User: The target is a glyoxalase/fosfomycin resistance/dioxygenase domain-containing protein from Treponema socranskii, and the binder is an antibody Fv with a heavy and a light chain. Numbering runs sequentially along each chain.
Target sequence: MVFDHVCLQVSDILWCIQLFSDVFGMKISKHSGDLSHPSQVWLDAVLQLNEVKNATDNGTGIFGHLACCVPDTDAIIKKLYAYGGKSLPQGINWVQLPNGIILEILQQE
Starting binder: VH: EVQLQQSGAELVKPGASVKLSCTASGFTITNFDMHWVKQRPEQGLEWIGRIDPSNGKTKYDPKFQGKATITADTSSNSAYLQLSSLTSEDTAVYYCSRAVTYGPLFYWGQGTLVTVSA VL: DIQMTQSPSSLSASLGGKVTITCKASQDIDDNLAWYQHKPGKGPRLLIHYTDKLLPGIPSRFSGSGSGRDYSFSISNLEPEDIATYYCLQSKGDLTFGGGTKLEIK

Predicted starting complex, target first:
């Protein structure tokens, strides 16, 4: 199962594009603004990234977590750790990225 | 982990050609633009050009038109820089690099020294 | 073609001090400016992109600012590991680097 659409508000859109491409193999499906520094992108038509000035503010929060179904959860979690991800008390399949994004990694059935 | 592994140092004669390789691991090169950058001794960095490996389109700095040819091979996950009609001015370290699109350059290879010597 | 003028070409400073390097573009580059650290025998290292966006893992003593055609890069609390050549790069058009600044610590 995958979410139909998730929007994440991020402070560094180019860093995030590389993370989702390198870790999950996602590709830009459309964008807004200059390709050198887009203001918004869609990855594989299911993930929308919006660049914002301060993505760490809890009060403006447009986020819970993103649940991802993957073929190999252990391999993906290891790659997320290489990007500076840290484990969360919810379980070994929960990872918080350096920019505050929370991911739940699920085994594809 | 994202890595760009470049081919080894080259010692070549004036007038010859050389082909440098840059092999990507941890990502598929068709997802990004691949760039080449030159650094001569005691000189700054110079952008040579880029390729979009998904369609083979290239763009070169006018200074390198006719000197440099950038190619990619998606089956080997590699980009290449060919330098023709070598002169002493081509003695430099050559870097490959990755960008999401046009730039900036986020990941760099270790560099390949090319020495053109009679 | 966008030309980048980087100043100064060389710089000497004391440990714990602060230095500032500037880059001026020949036209508006809409904040599309990056700063790189380059040490001999290694590939360049991206420190800052889009004027002031610090990469994860880069110390906060590195900073960038500017807009339009005029951009600045600063290192505070200088450490011996900061000995390097620093370059700006614009990515609004076809990529062009500044001429570089060689930093020495006396």
């Amino acid at each position: 199962m995958v979410f139909d659409h998730v929007c994440l508000q991020v402070s560094d859109i180019l860093w995030c594009i590389q993370l989702f491409s390198d870790v999950f193999g996602m590709k830009i499906s459309k964008h807004s603004g200059d390709l050198s520094h887009p203001s918004q992108v869609w990855l594989d038509a299911v993930l929308q990234l919006n660049e914002v000035k301060n993505a760490t503010d809890n009060g403006t929060g447009i986020f819970g977590h993103l649940a991802c179904c993957v073929p190999d959860t252990d391999a993906i979690i290891k790659k997320l750790y290489a990007y500076g991800g840290k484990s969360l008390p919810q379980g070994i399949n929960w990872v918080q990225l350096p920019n505050g994004i929370i991911l739940e990694i699920l085994q594809q059935e | 982990e994202v890595q760009l592994q470049q081919s080894g140092a080259e010692l070549v004669k004036p007038g010859a050609s050389v082909k440098l390789s840059c092999t990507a691991s941890g990502f598929t090169i068709t997802n990004f633009d691949m760039h080449w950058v030159k650094q001569r001794p005691e000189q700054g960095l110079e952008w040579i050009g880029r390729i979009d490996p998904s369609n083979g389109k290239t763009k070169y700095d006018p200074k390198f038109q006719g000197k440099a040819t950038i190619t990619a091979d998606t089956s080997s996950n590699s980009a290449y820089l060919q330098l023709s009609s070598l002169t002493s001015e081509d003695t430099a370290v050559y870097y490959c690099s990755r960008a999401v699109t046009y730039g900036p350059l986020f990941y760099w290879g270790q560099g390949t020294l090319v020495t053109v010597s009679a | 073609d966008i030309q980048m003028t980087q100043s100064p070409s060389s710089l000497s400073a004391s440990l714990g001090g602060k230095v500032t390097i500037t880059c001026k573009a020949s036209q508006d580059i809409d904040d599309n400016l990056a700063w790189y650290q380059h040490k001999p025998g290694k590939g360049p290292r991206l420190l800052i992109h889009y004027t002031d966006k610090l990469l994860p893992g880069i110390p906060s003593r590195f900073s960038g600012s500017g807009s339009g055609r005029d951009y600045s890069f600063s290192i505070s609390n200088l450490e011996p590991e900061d000995i390097a050549t620093y370059y700006c790069l614009q990515s609004k058009g076809d990529l062009t680097f500044g001429g570089g600044t060689k930093l020495e610590i006396k």
Where does the binder sit?

Reply: Structures and binding outcomes alike are inferred by computation here; nothing has been measured. In the model, the heavy chain covers a target helix through L14, I17, Q18, S21 and D22, and its CDR-H3 loop reaches L35. The light chain sits over D12, W15, S36, H37 and E51. The site therefore mixes greasy patches with charged spots. The starting design is the first running best.

User: How would binding to the target shift if the binder took on heavy F27Y in CDR-H1 and heavy Y102E in CDR-H3?

Reply: It would probably strengthen, so both changes are carried forward. Heavy Y27 only grazes the target's D22, just as F27 does. Heavy Y102 rests against target L35, while E102 has no lasting contact. Nearby, heavy F32 gains I17 and heavy N31 loses K27. These contacts don't explain the gain, and the two changes aren't separated.

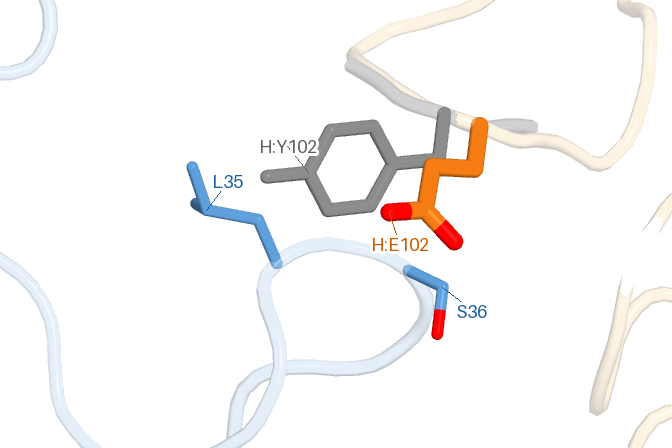
Heavy Y102E near target L35 and S36, with the old side chain gray, the new one orange and the target's residues blue. Each close-up shows one of several predicted models, with close polar atoms joined by dashes; the text counts only contacts that most of the models share.

User: Is binding better after heavy R98W, P104A and F106S, all in CDR-H3, or not?

Reply: Not. It's predicted to be much worse, and the running best stays. There, heavy R98 hydrogen-bonds to target Q18 and forms a salt bridge with D22, P104 touches L14, and F106 packs against L14 and Q18. The candidate can't be placed reliably, so its own contacts are unknown. One likely factor is that tryptophan has no positive charge to offer D22, but the three changes share the blame.

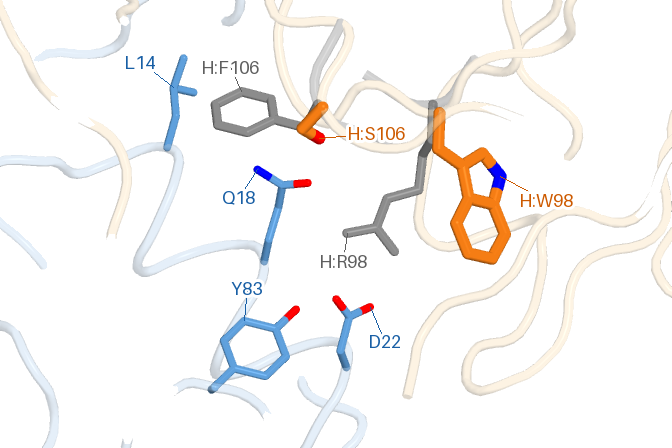
Heavy R98W and F106S laid onto the earlier design's pose, near target L14, Q18, D22 and Y83.

User: Claim: the variant with heavy F32Y in CDR-H1 and heavy R98Y in CDR-H3 and the running best bind the target about equally. True or false?

Reply: False; the variant is predicted to bind far worse, and it is set aside. Heavy F32 packs on target I17, Q18 and S21, and R98 holds Q18 and D22. No dependable arrangement emerges for the two tyrosines. Losing the arginine's charge opposite D22 probably hurts, though F32Y may contribute.

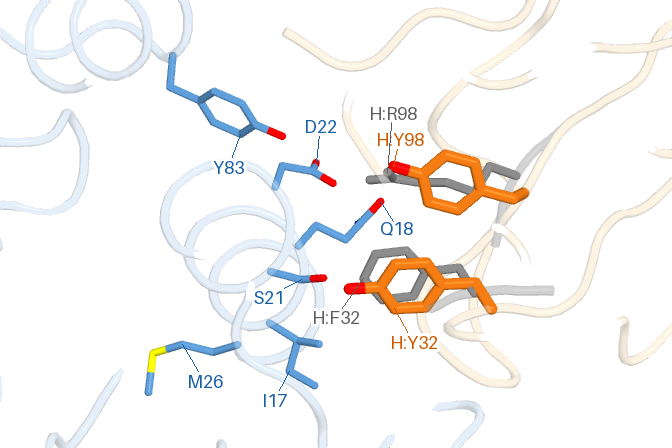
Heavy F32Y and R98Y laid onto the earlier design's pose, near target I17, Q18, S21, D22, M26 and Y83.

User: Could heavy F106L in CDR-H3 with light P56Y in CDR-L2 cost the binder some of its grip on the target?

Reply: Yes, the predicted grip loosens greatly, so neither change is kept. Heavy F106 lies on target L14 and Q18, while light P56 covers W15 and P98. What replaces those contacts can't be read from so uncertain a model. Leucine lacks phenylalanine's flat aromatic ring, which may matter on this helix, but the pair doesn't show which change is at fault.

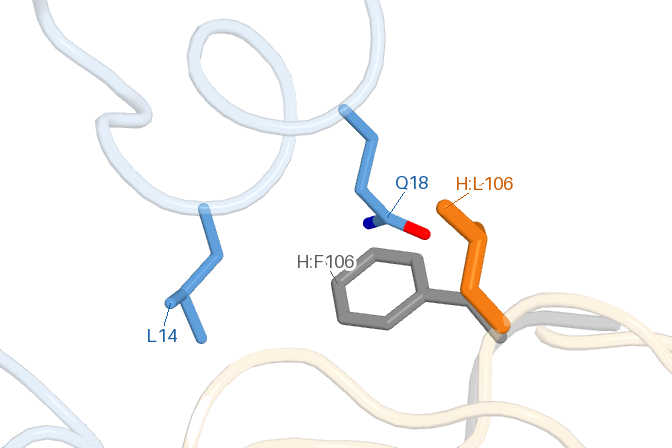
Heavy F106L laid onto the earlier design's pose, near target L14 and Q18.

User: What happens to binding in the variant with heavy P104E and Y107F, both in CDR-H3?

Reply: It likely goes down, and by a lot; the running best is unchanged. Heavy P104 sits against the target's L14, and Y107 hydrogen-bonds to Y83. The new side chains have no trustworthy position. Phenylalanine has no hydroxyl with which to keep the Y83 bond, a plausible part of the loss, alongside a charged glutamate arriving near greasy L14.

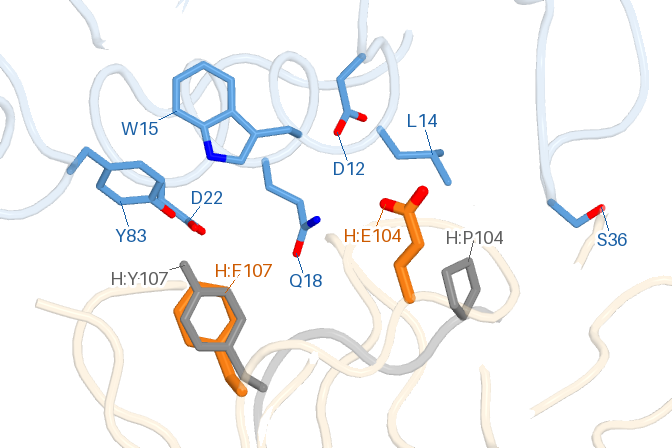
Heavy P104E and Y107F laid onto the earlier design's pose, with target L14 and Y83 among the residues drawn.

User: Would the variant with heavy N55D in CDR-H2, heavy P104A in CDR-H3 and light D52N in CDR-L2 outcompete the running best for the target?

Reply: No, plausibly it would lose by a wide margin, so the running best stands. Heavy N55 and light D52 have no steady target contact there; only P104 does, against L14. Alanine is smaller and may cover L14 less well, but that hardly accounts for so large a drop. The contacts leave it unexplained, and no single change can be blamed.

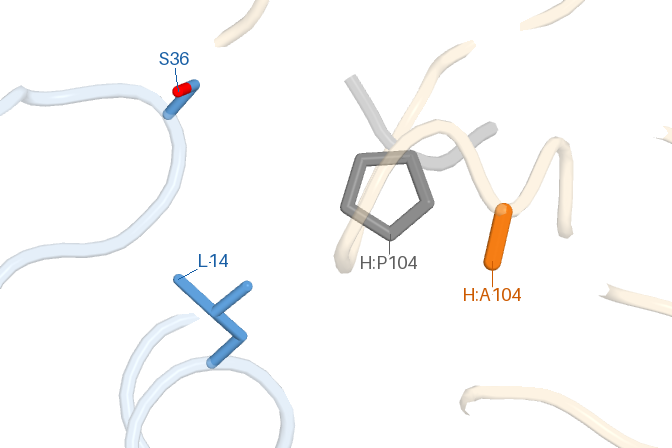
Heavy P104A near target L14 and S36.

User: How would binding shift if the binder took on heavy F106W alone, in CDR-H3?

Reply: It would probably not shift, and F106 remains in the running best. Heavy W106 keeps the packing on target L14 and Q18 and adds W15. Meanwhile, light D30 comes close to the target's D34, and two like charges repel. That may offset the wider ring's extra contact.

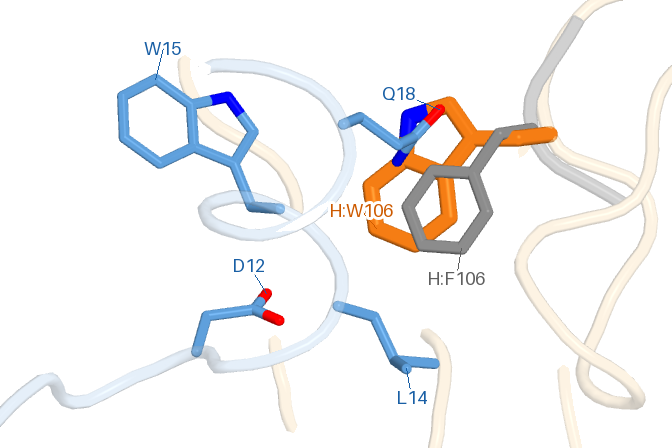
Heavy F106W near target D12, L14, W15 and Q18.

User: Is binding better after heavy N31Y in CDR-H1 with T101L and F106S in CDR-H3, or not?

Reply: Not. The prediction is far worse, and all three changes are dropped. Heavy N31 hydrogen-bonds to target S21, T101 packs on L35 and bonds to its backbone, and F106 covers L14 and Q18. The candidate's pose is too uncertain to show any replacements. Serine is small and polar where F106 offers a greasy ring, a likely handicap, though the other two changes can't be cleared.

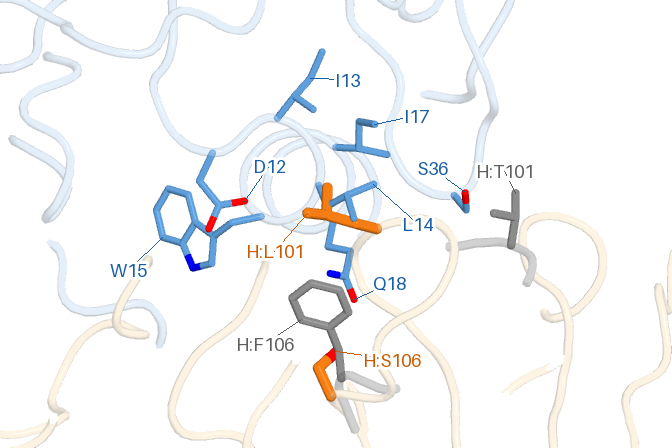
Heavy T101L and F106S laid onto the earlier design's pose, with target L14, I17, Q18 and S36 among the residues drawn.

User: Claim: the heavy V100H variant, changed only at that CDR-H3 position, and the running best bind the target about equally. True or false?

Reply: False; the variant is predicted to bind worse, so V100 stays. Heavy V100 packs on target L14, I17 and Q18. H100 keeps L14 and I17, trades Q18 for S36, and hydrogen-bonds to the backbone of L35. Yet heavy T101 loses its own bond there, N31 loses S21, and F32 loses I17. A polar histidine probably suits this greasy pocket less than valine does.

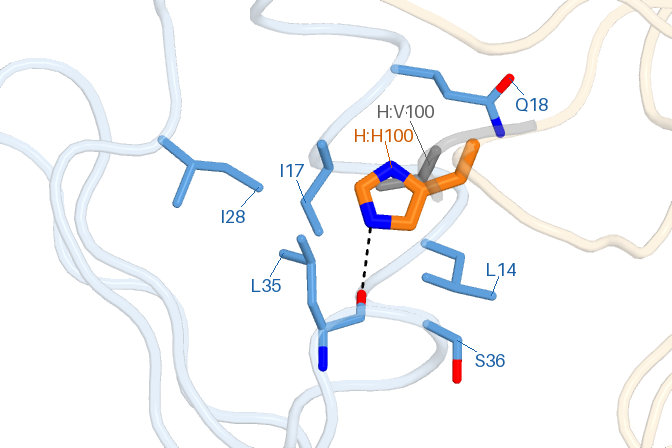
Heavy V100H near target L14, I17, Q18, I28, L35 and S36.

User: Could heavy N31D in CDR-H1 with heavy R98I in CDR-H3 cost the binder some of its grip?

Reply: Yes, the grip is expected to loosen severely, and the running best carries on. Heavy N31 bonds to target S21; R98 bonds to Q18 and pairs with D22. No credible placement shows what D31 and I98 do instead. Isoleucine is uncharged and can't answer D22, which probably counts against it, but N31D comes along too.

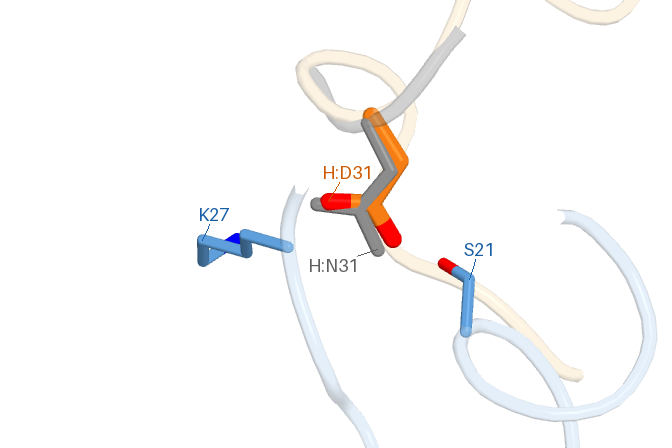
Heavy N31D laid onto the earlier design's pose, near target S21 and K27.

User: What happens to binding in the variant with heavy Y27R in CDR-H1 plus V100Q and Y107N in CDR-H3?

Reply: It likely goes down sharply, so none of these is adopted. Heavy Y27 merely grazes target D22, whereas V100 packs on L14, I17 and Q18, and Y107 bonds to Y83. The new contacts can't be resolved. Polar glutamine is probably a poor match for the greasy surface under V100, but the changes aren't tested apart.

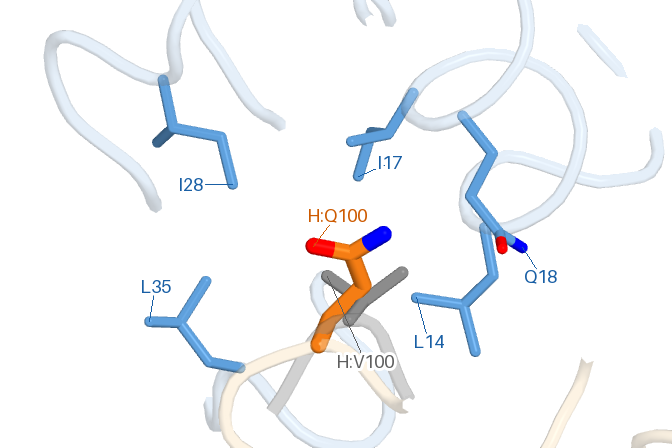
Heavy V100Q laid onto the earlier design's pose, near target L14, I17, Q18, I28 and L35.

User: Would the variant with heavy Y27R in CDR-H1, heavy R98N in CDR-H3 and light S91N in CDR-L3 outcompete the running best?

Reply: No, plausibly it would lose heavily, and the running best is kept. Heavy R98 bonds to target Q18 and pairs with D22; Y27 and light S91 only skim D22 and S36. The candidate's interface is not reliably modelled. Neutral asparagine can't replace arginine's charge, the likeliest weakness, though this trio doesn't prove it.

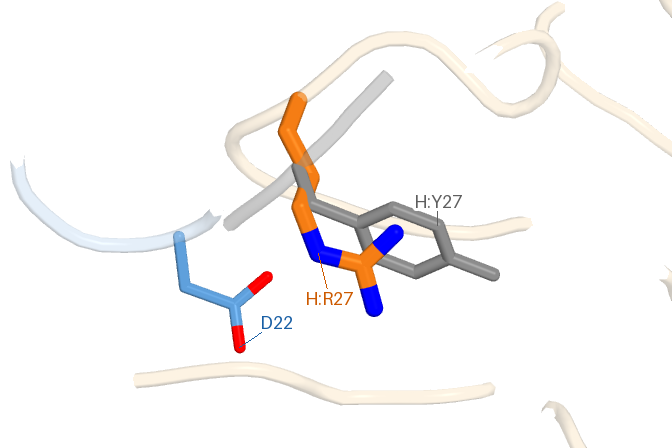
Heavy Y27R laid onto the earlier design's pose, near target D22.

User: How would binding shift if the binder took on just heavy T101F, in CDR-H3?

Reply: It would probably strengthen, and F101 joins the running best. Heavy T101 packs on target L35 and hydrogen-bonds to its backbone. F101 gives up that bond but packs on I28, H31, L35, P38 and V41, while the neighboring heavy E102 gains a backbone-to-backbone bond with L35. A large aromatic side chain likely fills this mostly greasy pocket better than small threonine.

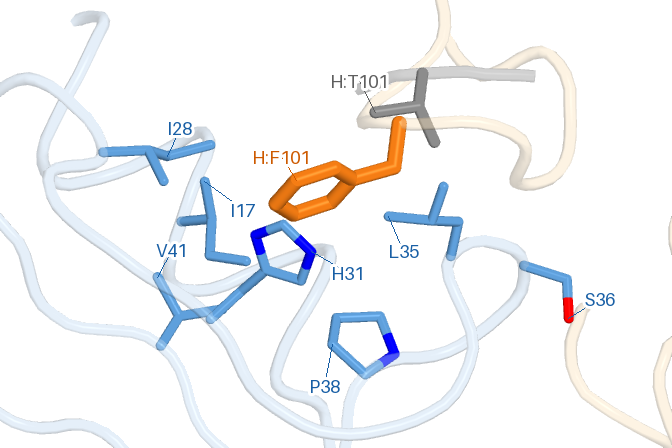
Heavy T101F near target I17, I28, H31, L35, S36, P38 and V41.

User: Is binding better after heavy Y27F in CDR-H1, heavy F106W in CDR-H3 and light K53Y in CDR-L2, or not?

Reply: Not better; it's predicted to be about unchanged, so the running best keeps its place. Heavy F27 grazes target D22 as Y27 does, and W106 adds W15. Light K53 bonds to the backbone of S11 and packs on D12 and H37; light Y53 swaps the S11 bond for one to E51 and also covers the target's K53. Light N32 gains S36, light D52 gains a salt bridge with target K53, and heavy F32 loses I17. The contacts don't show why these gains fail to help.

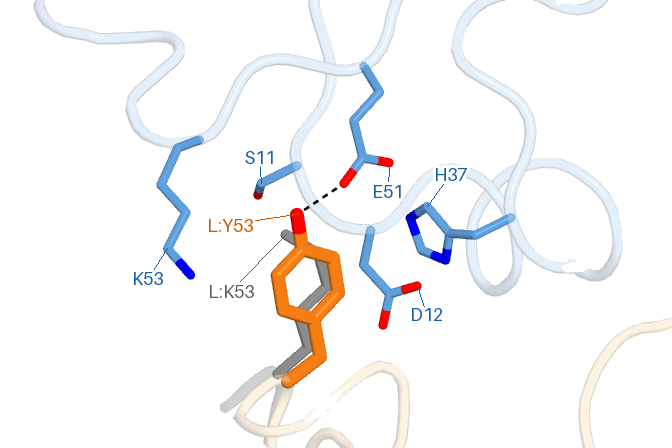
Light K53Y near target S11, D12, H37, E51 and K53.

User: Claim: the variant with light K53Y and P56Y in CDR-L2 and light S91N in CDR-L3 and the running best bind about equally. True or false?

Reply: False; the variant is predicted to bind better, and all three changes are carried forward. Light Y53 again trades the S11 bond for E51 and covers target K53, which also pairs with light D52. Light P56 touches W15; Y56 covers W15, P98 and N99. Light N91 skims S36 as S91 does. Heavy F101 gains I17, though light K92 loses its salt bridge with D34. The broader tyrosines probably help, but the gain belongs to the group.

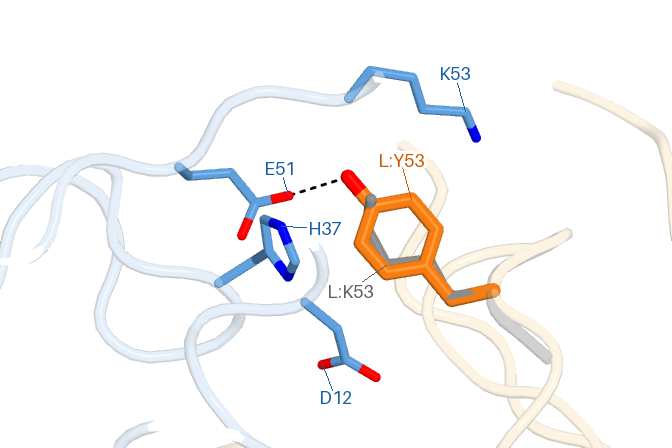
Light K53Y near target D12, H37, E51 and K53, with the old binder laid onto the new pose.

User: Could heavy R98S, a single change in CDR-H3, cost the binder some of its grip?

Reply: Yes, the grip is predicted to loosen drastically, so R98 stays. In the running best it bonds to and packs on target Q18 and pairs with D22. The serine candidate has no dependable pose, but short, uncharged serine can't form that salt bridge. With nothing else altered, the predicted loss belongs to this change.

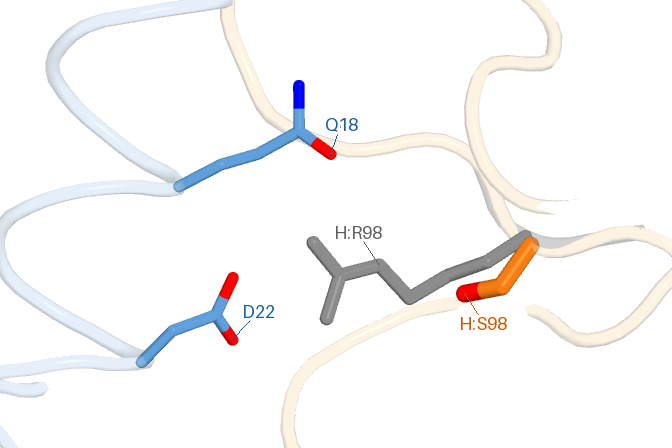
Heavy R98S laid onto the earlier design's pose, near target Q18 and D22.

User: What happens to binding in the variant with heavy R98T and F101M, both in CDR-H3?

Reply: It likely goes down steeply, and neither change is taken up. Heavy R98 holds target Q18 and D22, while F101 packs on I17, I28, H31, L35, P38 and V41. How the replacements sit is unclear. Threonine lacks the charge for D22, probably a major factor; whether methionine adds to the harm can't be told.

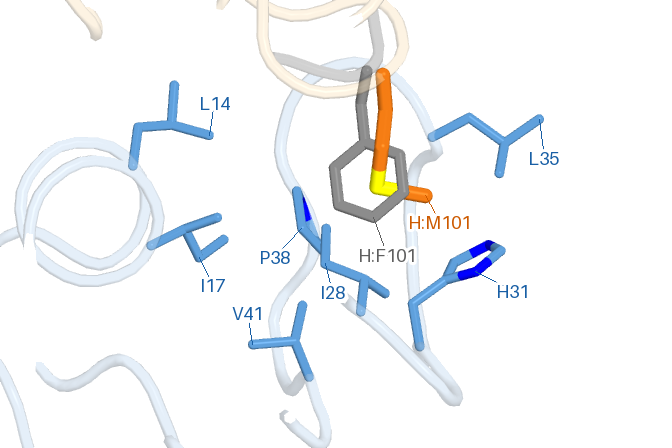
Heavy F101M near target L14, I17, I28, H31, L35, P38 and V41.

User: Which design is the overall best, and how does it compare with the start?

Reply: It is the running best with heavy F27Y, T101F and Y102E, and light K53Y, P56Y and S91N. It is predicted to bind far better than the start, with moderate confidence in the modelled interface.
Final binder: VH: EVQLQQSGAELVKPGASVKLSCTASGYTITNFDMHWVKQRPEQGLEWIGRIDPSNGKTKYDPKFQGKATITADTSSNSAYLQLSSLTSEDTAVYYCSRAVFEGPLFYWGQGTLVTVSA VL: DIQMTQSPSSLSASLGGKVTITCKASQDIDDNLAWYQHKPGKGPRLLIHYTDYLLYGIPSRFSGSGSGRDYSFSISNLEPEDIATYYCLQNKGDLTFGGGTKLEIK

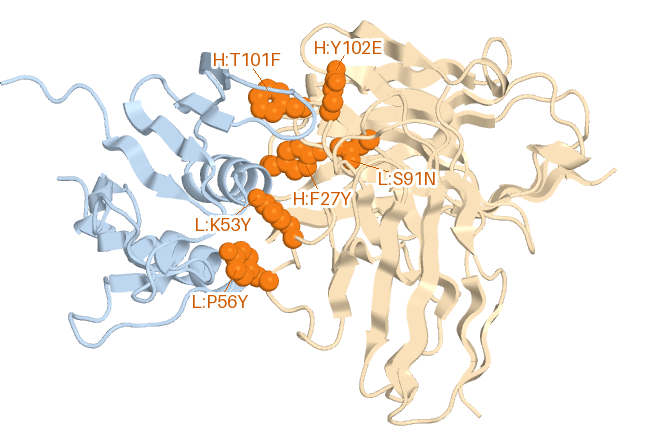
The whole final complex, with the target pale blue, the binder pale orange and the side chains that differ from the start as orange spheres.

User: So what does this target want from a binder?

Reply: The predictions favor an arginine at heavy 98, facing target Q18 and D22. Serine alone is predicted to ruin binding there, and every other replacement appears only in candidates that fare far worse.

Heavy 101 favors a large aromatic side chain in the pocket around I28, L35, P38 and V41: phenylalanine alone brings a predicted gain. Leucine and methionine appear only in weak groups, so their own effects are unknown. Heavy 100 favors compact, greasy valine over L14 and I17; histidine alone is predicted to be worse.

Heavy 106 seems to want an aromatic ring on L14 and Q18. Phenylalanine and tryptophan look equivalent, while leucine and serine are untested alone. Keeping heavy P104 by L14 and Y107 by Y83 is the cautious choice, since their replacements also come only in groups.

On the light chain, tyrosines at 53 and 56 suit the surface around H37, E51, W15 and P98, though their predicted gain is shared with S91N. Above all, avoid leaving D22 without a positive partner, and be wary of polar side chains facing the greasy patches.